The target was a FLYWCH domain containing protein from Trichuris, and the sequence used may be just one domain of it.

Target sequence: MAHSMSERNREKFFHNGYMYTFDKFDYSKTIKFWRCDKRYALGCKARIHTSIVTNEVINQVNDHSHNGDPAKIEVAAFRANVKRRAAETQNTPAEIIKEACECISPEVKRQLPNSDALKKIIKRKRASMQSPQK

The site in question took in the target's strand residues K24, F25, F33, R47, H49 and V61 and its loop residues D26, Y27, R39, K45 and N62. The binder was a helical minibinder of 77 residues.

Starting binder: SLLEEMTLQEAEDLLGYFREWLRAGADLEAFERIYARMPRVIRERFSAPRIYDFFAEYEDDVEDMIKEEIRRKRRQQ

Predicted complex (target, then binder):
């Protein structure tokens, strides 16, 4: 389900079972401020800060007003693995997906995008690395 | 924290500046114009980065945080 119109295309960050959407930079543009993605739907006021240089979480503000989803941690790791292999290898999308799926639990598999959606993720990642002309 | 270091009057003034910032679009350019109009004594005690980062980091909660601190300071005289 879509969030607010102003946050529709915002960058996302996953941390400790929770998803966040980008809000804004700090004054010096060295830190990103992020909001819990459930802010609109549930009123969750949790926020984190990440360093632009290290991409690590350096602060957390407020507790989440809902539980995290441990399977989302593994789904996020799976998607990151697929994107990394798309960038680093010339393996076919089918090969990348098969290898990434070898050690994931049934619960994680239920939350994964389907095979066609995963292939599109791989193709989009590869296309973005080549900076395609319009 | 920023709010704890402020006097009661400074916190009350800050609430007004925050509301003005929201009305002006809540961006850095709007903030810089508002900060330049703050009294010199405030600007010397509290830097633009410090106030801006408070506004931007907490945005939706800032008004409530300032109001809560104002109440706390009033109870402590």
């Amino acid at each position: 389900m879509a969030h607010s119109m102003s946050e529709r295309n915002r960058e996302k960050f996953f941390h400790n079972g929770y998803m966040y959407t980008f809000d804004k930079f700090d004054y010096s543009k060295t830190i990103k401020f992020w909001r819990c993605d459930k802010r609109y739907a549930l009123g969750c006021k949790a926020r984190i800060h990440t360093s632009i240089v290290t991409n690590e979480v350096i602060n957390q503000v407020n507790d989440h007003s809902h539980n995290g989803d441990p399977a989302k941690i593994e789904v996020a790791a799976f998607r990151a693995n697929v994107k990394r292999r798309a960038a680093e290898t010339q393996n076919t999308p089918a090969e990348i997906i098969k290898e990434a799926c070898e050690c994931i639990s049934p619960e994680v598999k239920r939350q994964l995008p389907n095979s066609d959606a995963l292939k599109k993720i791989i193709k989009r990642k590869r296309a973005s690395m080549q900076s395609p002309q319009k | 924290s920023l709010l704890e270091e402020m006097t009661l009057q400074e916190a009350e003034d800050l609430l007004g500046y925050f509301r003005e910032w929201l009305r002006a679009g809540a961006d850095l350019e709007a903030f810089e114009r508002i900060y330049a109009r703050m009294p010199r004594v405030i600007r010397e005690r509290f830097s633009a980065p410090r106030i801006y980062d408070f506004f931007a980091e907490y945005e939706d909660d800032v008004e409530d945080m300032i109001k809560e601190e104002i109440r706390r300071k009033r109870r402590q005289q």

All structures and binding outcomes here were computed, and none was measured. Every mutation was in the binder. Each mutant was built from, and compared with, the best design so far, called the reference.

## Mutant 1: Y52->S + E59->V

Y52 sat in helix 4 and E59 in the loop after it. The starting binder could not be placed reliably on the target, so neither had known partners. With these mutations, predicted affinity held roughly steady. The mutant could not be placed either, and the reference stayed.

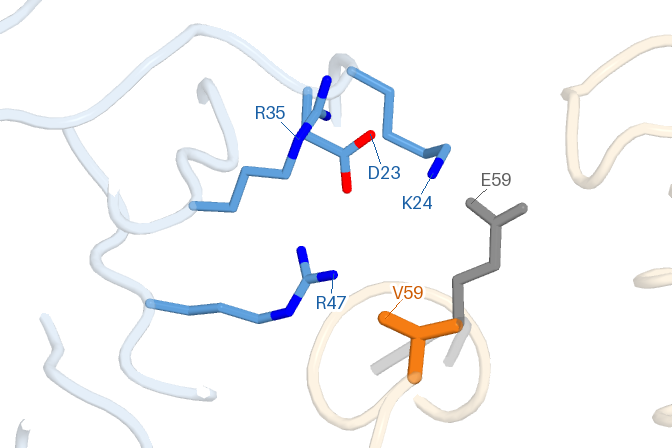
E59->V near target D23, K24, R35 and R47, with the old side chain gray, the new one orange and target residues blue. Each close-up shows one of several predicted models, with close polar atoms joined by dashes; the text follows the consensus of the predictions, so the two can differ.

## Mutant 2: D53->N

D53, in helix 4, likewise had no assignable contacts. In terms of predicted binding, D53->N was an improvement, and it became the reference. A definite pose emerged, with N53 against target D26 and hydrogen bonded to the backbone of target Y27. The neutral amide probably removed repulsion from the acidic D26 while supplying a hydrogen bond donor.

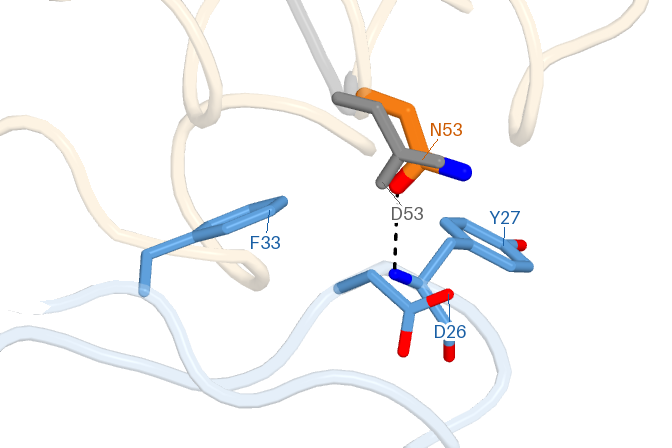
D53->N with target D26, Y27 and F33.

## Mutant 3: N53->L + Y58->W

N53 held that backbone hydrogen bond, while Y58, further along helix 4, rested on target V61. When it came to this pair, predicted binding got much worse, and the pose became unreliable. Leucine's side chain cannot hydrogen bond and tryptophan needs more room, so either could have contributed.

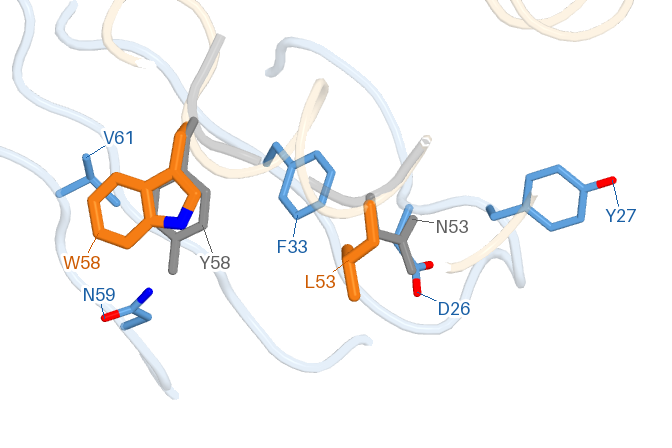
Y58->W + N53->L laid onto the earlier design's pose, with target D26, Y27, F33 and V61.

## Mutant 4: E32->A

E32 reached from helix 2 to hydrogen bond with target Y27. The predicted consequence of E32->A was greatly weakened binding. No dependable pose remained, suggesting that the carboxylate helped secure Y27 at this stage, which a methyl group could not do.

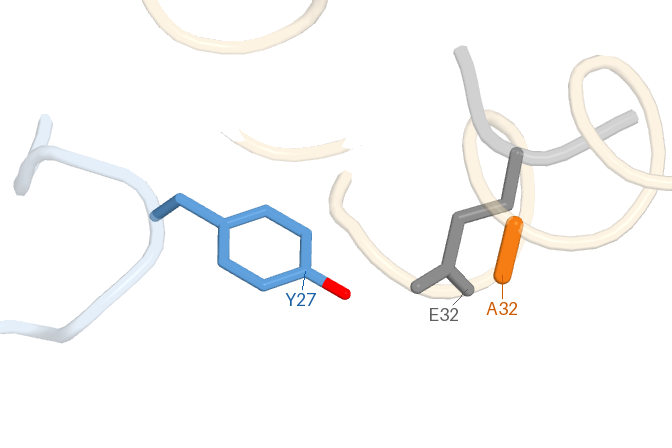
E32->A with target Y27.

## Mutant 5: Y52->L

Y52 lay against target D26 and Y27. With leucine there, predicted binding suffered badly, and the binder lost its clear placement. A branched aliphatic side chain was presumably a poor substitute for a broad, flat ring against this loop.

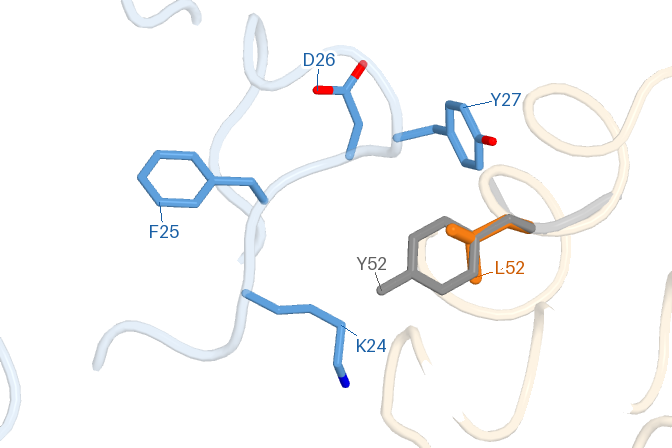
Y52->L laid onto the earlier design's pose, with target K24, F25, D26 and Y27.

## Mutant 6: A56->R + E57->D

In helix 4, A56 nestled against target K24 and F33. E57 touched target F33 and H49 and had a backbone hydrogen bond to target R47. These mutations made predicted affinity fall sharply, leaving no trustworthy pose. Arginine may have crowded the site and repelled K24, or aspartate may have been too short to cover F33 and H49.

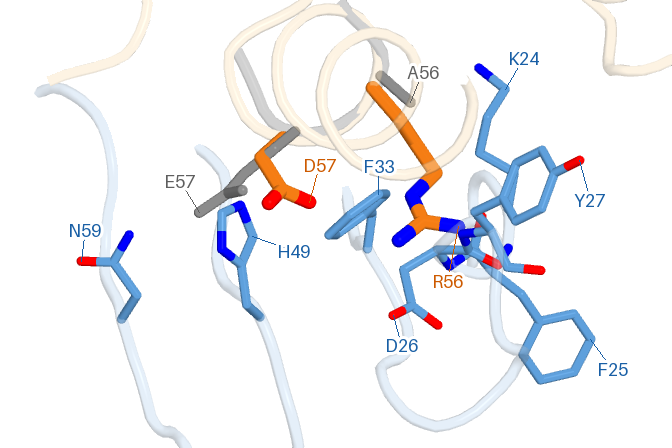
E57->D + A56->R laid onto the earlier design's pose, with target K24, F33 and H49.

## Mutant 7: L28->V + N53->F

L28, in helix 2, leaned on target Y27, whose backbone was bonded to binder N53. In terms of predicted binding, the pair was a step backward, and the pose was again uncertain. Valine has less reach than leucine and phenylalanine lacks the amide, but their effects could not be separated.

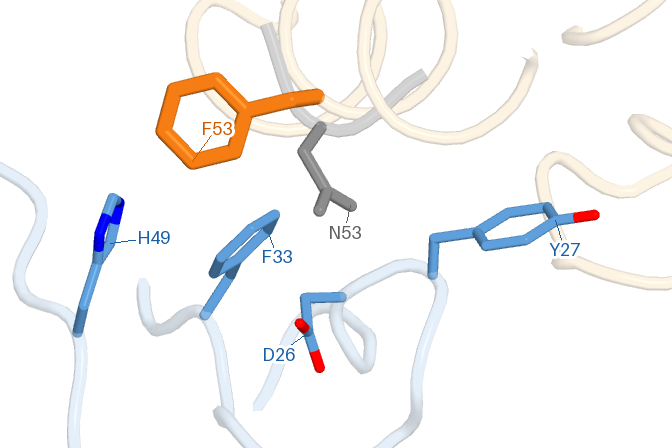
N53->F with target D26, Y27, F33 and H49.

## Mutant 8: N53->V

This time N53, the partner of target D26 and Y27, was changed alone. Predicted binding got far worse, with no convincing placement. All three hydrophobic replacements had now appeared in mutants that lost the pose, and this one isolated the position. The likely requirement was a neutral side chain able to hydrogen bond to the target backbone.

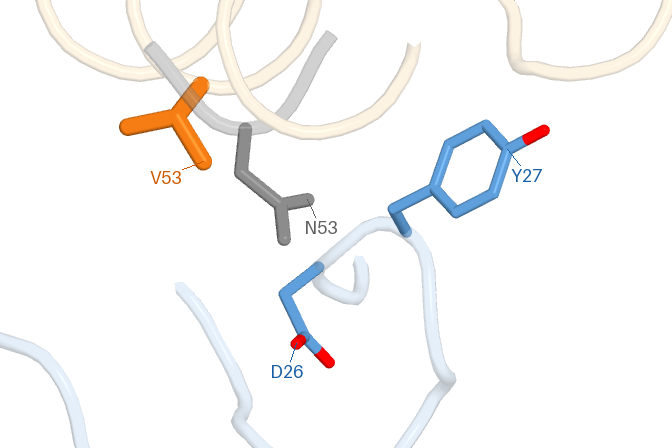
N53->V with target D26 and Y27.

## Mutant 9: Y52->F + D60->S

Y52 covered target D26 and Y27, and loop residue D60 formed a salt bridge with target R39. The predicted consequence was roughly preserved binding, so the reference stayed. F52 kept both contacts, S60 only grazed R39, and binder W21 gained contact with target K24. Taken with the leucine result, this suggested that the ring at 52 mattered more than its hydroxyl. The salt bridge seemed dispensable here, unless other changes offset its loss.

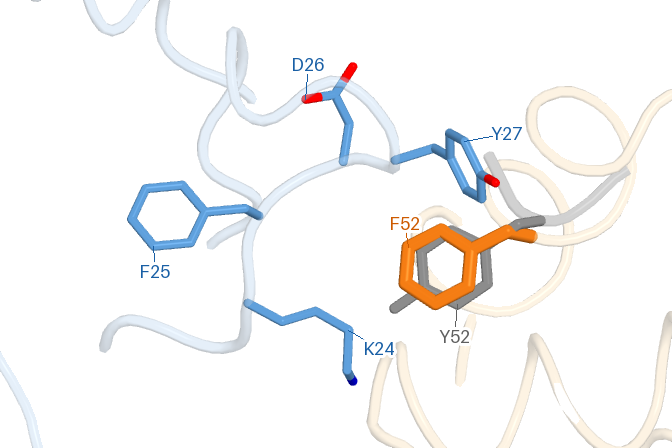
Y52->F with target K24, F25, D26 and Y27.

## Mutant 10: P49->A + E57->M

P49, early in helix 4, touched target Y27. E57 lay across target F33 and H49, with its backbone bonded to target R47. On the matter of this pair, predicted binding improved, and both mutations were carried forward. A49 still met Y27, and M57 still covered F33 and H49, though without the R47 bond. Methionine's flexible, nonpolar chain plausibly suited those rings, and alanine may have steadied the helix, but neither was tested alone.

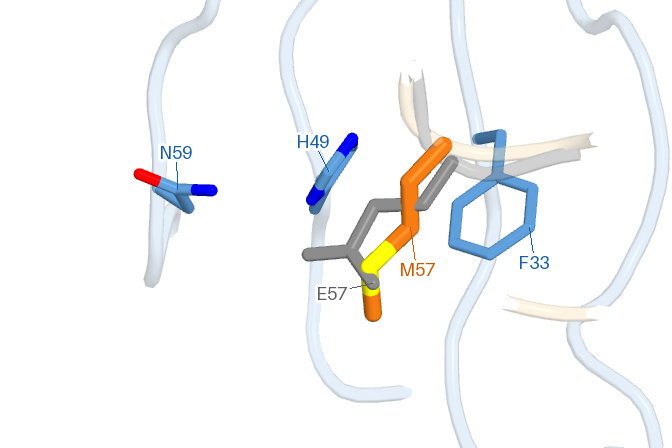
E57->M with target F33, H49 and N59.

## Mutant 11: M57->N

M57 rested on target F33 and H49. With asparagine in its place, predicted affinity fell steeply. Yet N57 touched both rings and added a hydrogen bond to H49 and a backbone one to target R47. Burying a short, polar amide there probably cost more than those bonds returned.

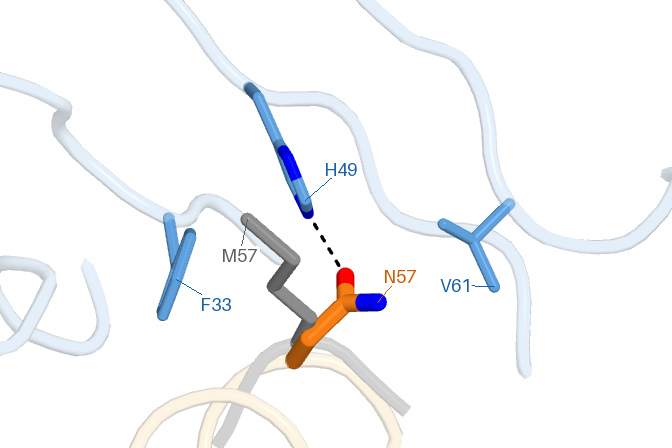
M57->N with target F33, H49 and V61.

## Mutant 12: A48->I + M57->T

A48, in helix 4, touched target Y27, and M57 spanned target F33 and H49. In predicted binding, the pair was neither a clear gain nor a loss, and it was not kept. I48 stayed on Y27, T57 reached only H49, and binder E32 lost its hydrogen bond to Y27. Isoleucine's larger nonpolar surface may have compensated, but the contacts did not show why these losses were tolerated.

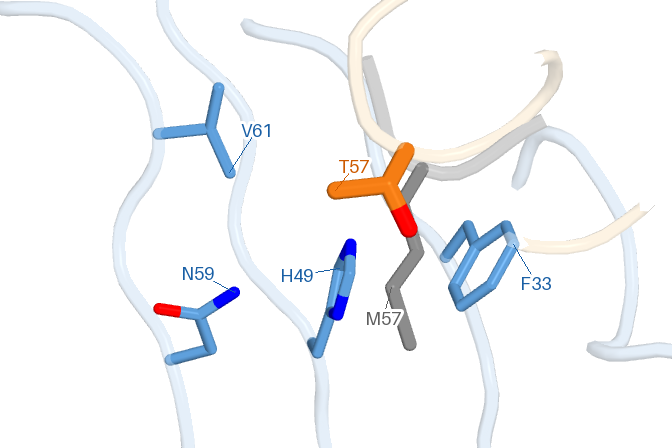
M57->T with target F33, H49, N59 and V61.

## Mutant 13: A26->V + Y58->W

Loop residue A26 only brushed target K24, and Y58 sat on target V61. When it came to these mutations, predicted binding got worse. V26 and W58 kept the same partners, so the contacts offered no explanation. Extra bulk at either position may have fitted awkwardly.

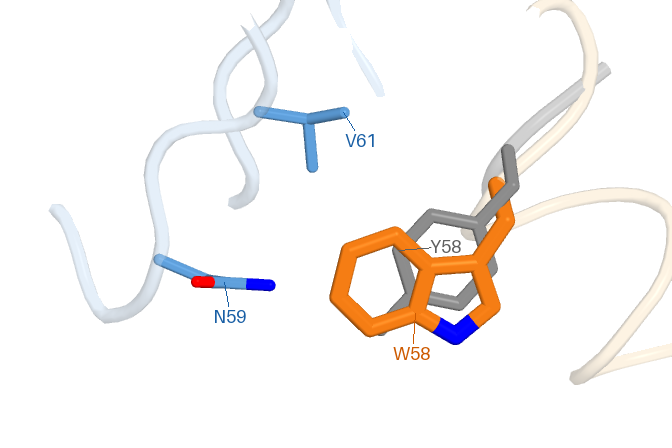
Y58->W with target N59 and V61.

## Mutant 14: A48->F + A49->S

Both alanines lay against target Y27. The predicted consequence of replacing them was severely weakened binding, with no reliable pose. Since isoleucine had been accommodated at 48, phenylalanine may have exceeded the available room. Alternatively, serine may have made the patch too polar or loosened the helix.

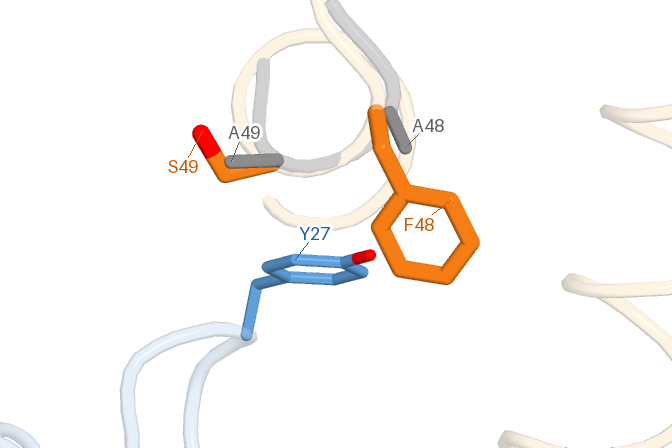
A48->F + A49->S laid onto the earlier design's pose, with target Y27.

## Mutant 15: A26->S

A26 had only its glancing contact with target K24. With serine there, predicted binding improved, giving a new reference. S26 was also only just in touch with K24, so the contacts did not account for the gain. A small polar residue may have favored a useful shape of this binder loop.

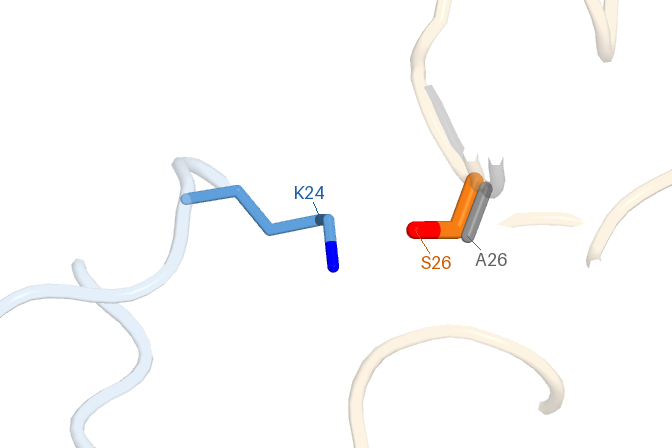
A26->S with target K24.

## Mutant 16: V41->E

V41, in helix 3, had no persistent contact with the target. After V41->E, predicted affinity held about steady, and the reference was retained. E41 found no lasting partner either, as would be expected away from the interface.

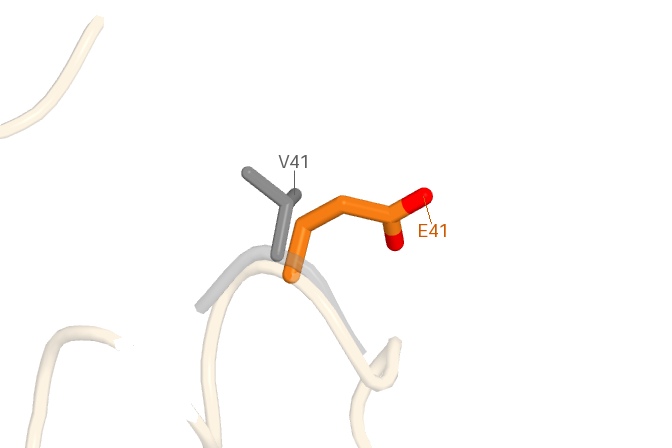
V41->E, with no target residue close enough to be drawn.

## Mutant 17: M57->Y + E59->Y

M57 covered target F33 and H49. E59 formed a salt bridge with target K24 but also sat near the like-charged target D23. In terms of predicted binding, the two tyrosines were a step backward. Y57 touched target F33, H49 and V61 and hydrogen bonded to target N59, while binder Y59 lay against target R47. Binder Y58 lost its hold on V61, so the larger ring at 57 may have displaced its neighbor.

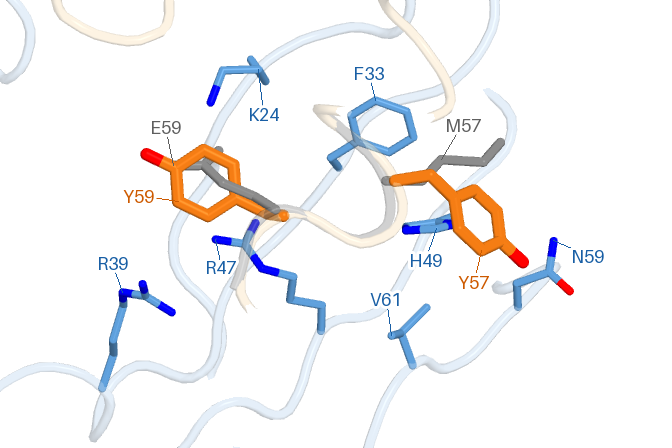
M57->Y + E59->Y with target K24, F33, R47, H49, N59 and V61.

## Mutant 18: W21->F + A56->V

W21, in helix 1, skimmed target K24, and A56 sat against target F33. When it came to this pair, predicted binding got much worse. F21 had no lasting target contact, while V56 touched both K24 and F33. Binder E59 lost its salt bridge to K24, and binder D60 lost its contact with target K45 and a salt bridge to target R47. Valine may have wedged the helix away and shifted the following loop, though W21->F could share the blame.

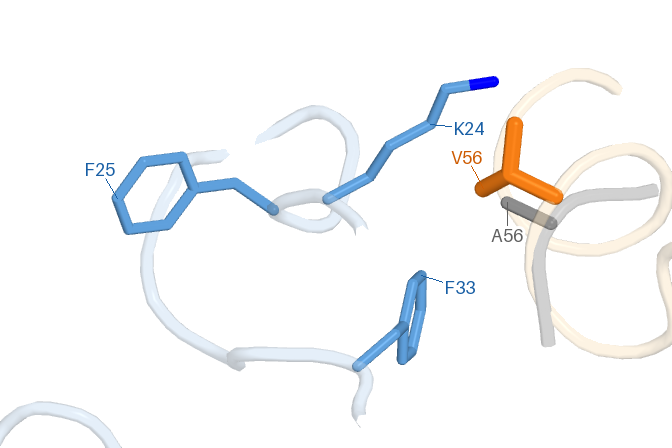
A56->V with target K24, F25 and F33.

## Mutant 19: E59->Y + D61->N

E59 again sat between attraction to target K24 and repulsion from target D23. D61, in helix 5, hydrogen bonded to target N62. On the matter of this pair, predicted binding improved, and both were kept. Y59 rested on target R47, and N61 preserved the bond to N62. Trading an electrostatically mixed site for an aromatic ring against arginine was a plausible gain, though neither mutation was isolated. The result also cast suspicion on M57->Y in mutant 17.

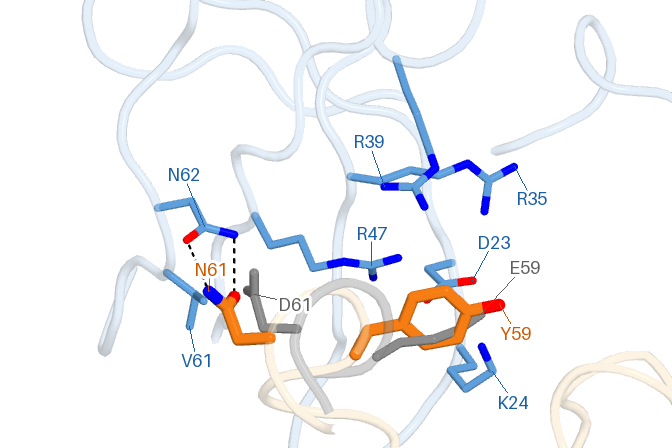
E59->Y + D61->N with target D23, K24, R47 and N62.

## The resulting design

Mutant 19 was the best overall, carrying A26->S + P49->A + D53->N + E57->M + E59->Y + D61->N. It was predicted to bind far better than the start, through a confidently modelled interface.

Final binder: SLLEEMTLQEAEDLLGYFREWLRAGSDLEAFERIYARMPRVIRERFSAARIYNFFAMYYDNVEDMIKEEIRRKRRQQ

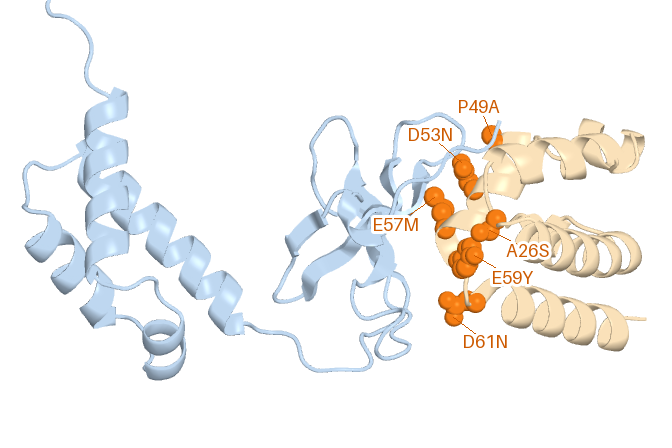
The final complex, with the target pale blue, the binder pale orange and side chains that differ from the start as orange spheres.

## What the target wanted

The predictions favored enclosing target Y27 with binder L28, A48, A49 and an aromatic ring at 52, plus hydrogen bonds from E32 and N53. The neutral amide at 53 was the clearest requirement, since it produced a pose where aspartate had not.

Over target F33 and H49, they favored a small residue at binder position 56 and flexible, nonpolar methionine at 57, with Y58 on target V61. At the edges, binder S26 made a backbone hydrogen bond to target K24, Y59 lay on target R47, and N61 bonded to target N62. Binder D60 bridged to target R39 and R47 and touched target K45, although an earlier mutant had tolerated serine there.

The predictions argued against acidic or hydrophobic residues at binder position 53, leucine at 52, alanine at 32 and asparagine at 57. More tentatively, because these came in pairs, they disfavored anything larger than alanine at 56, phenylalanine at 48, tyrosine at 57 and tryptophan at 58. Added contacts and hydrogen bonds did not by themselves mean better predicted binding.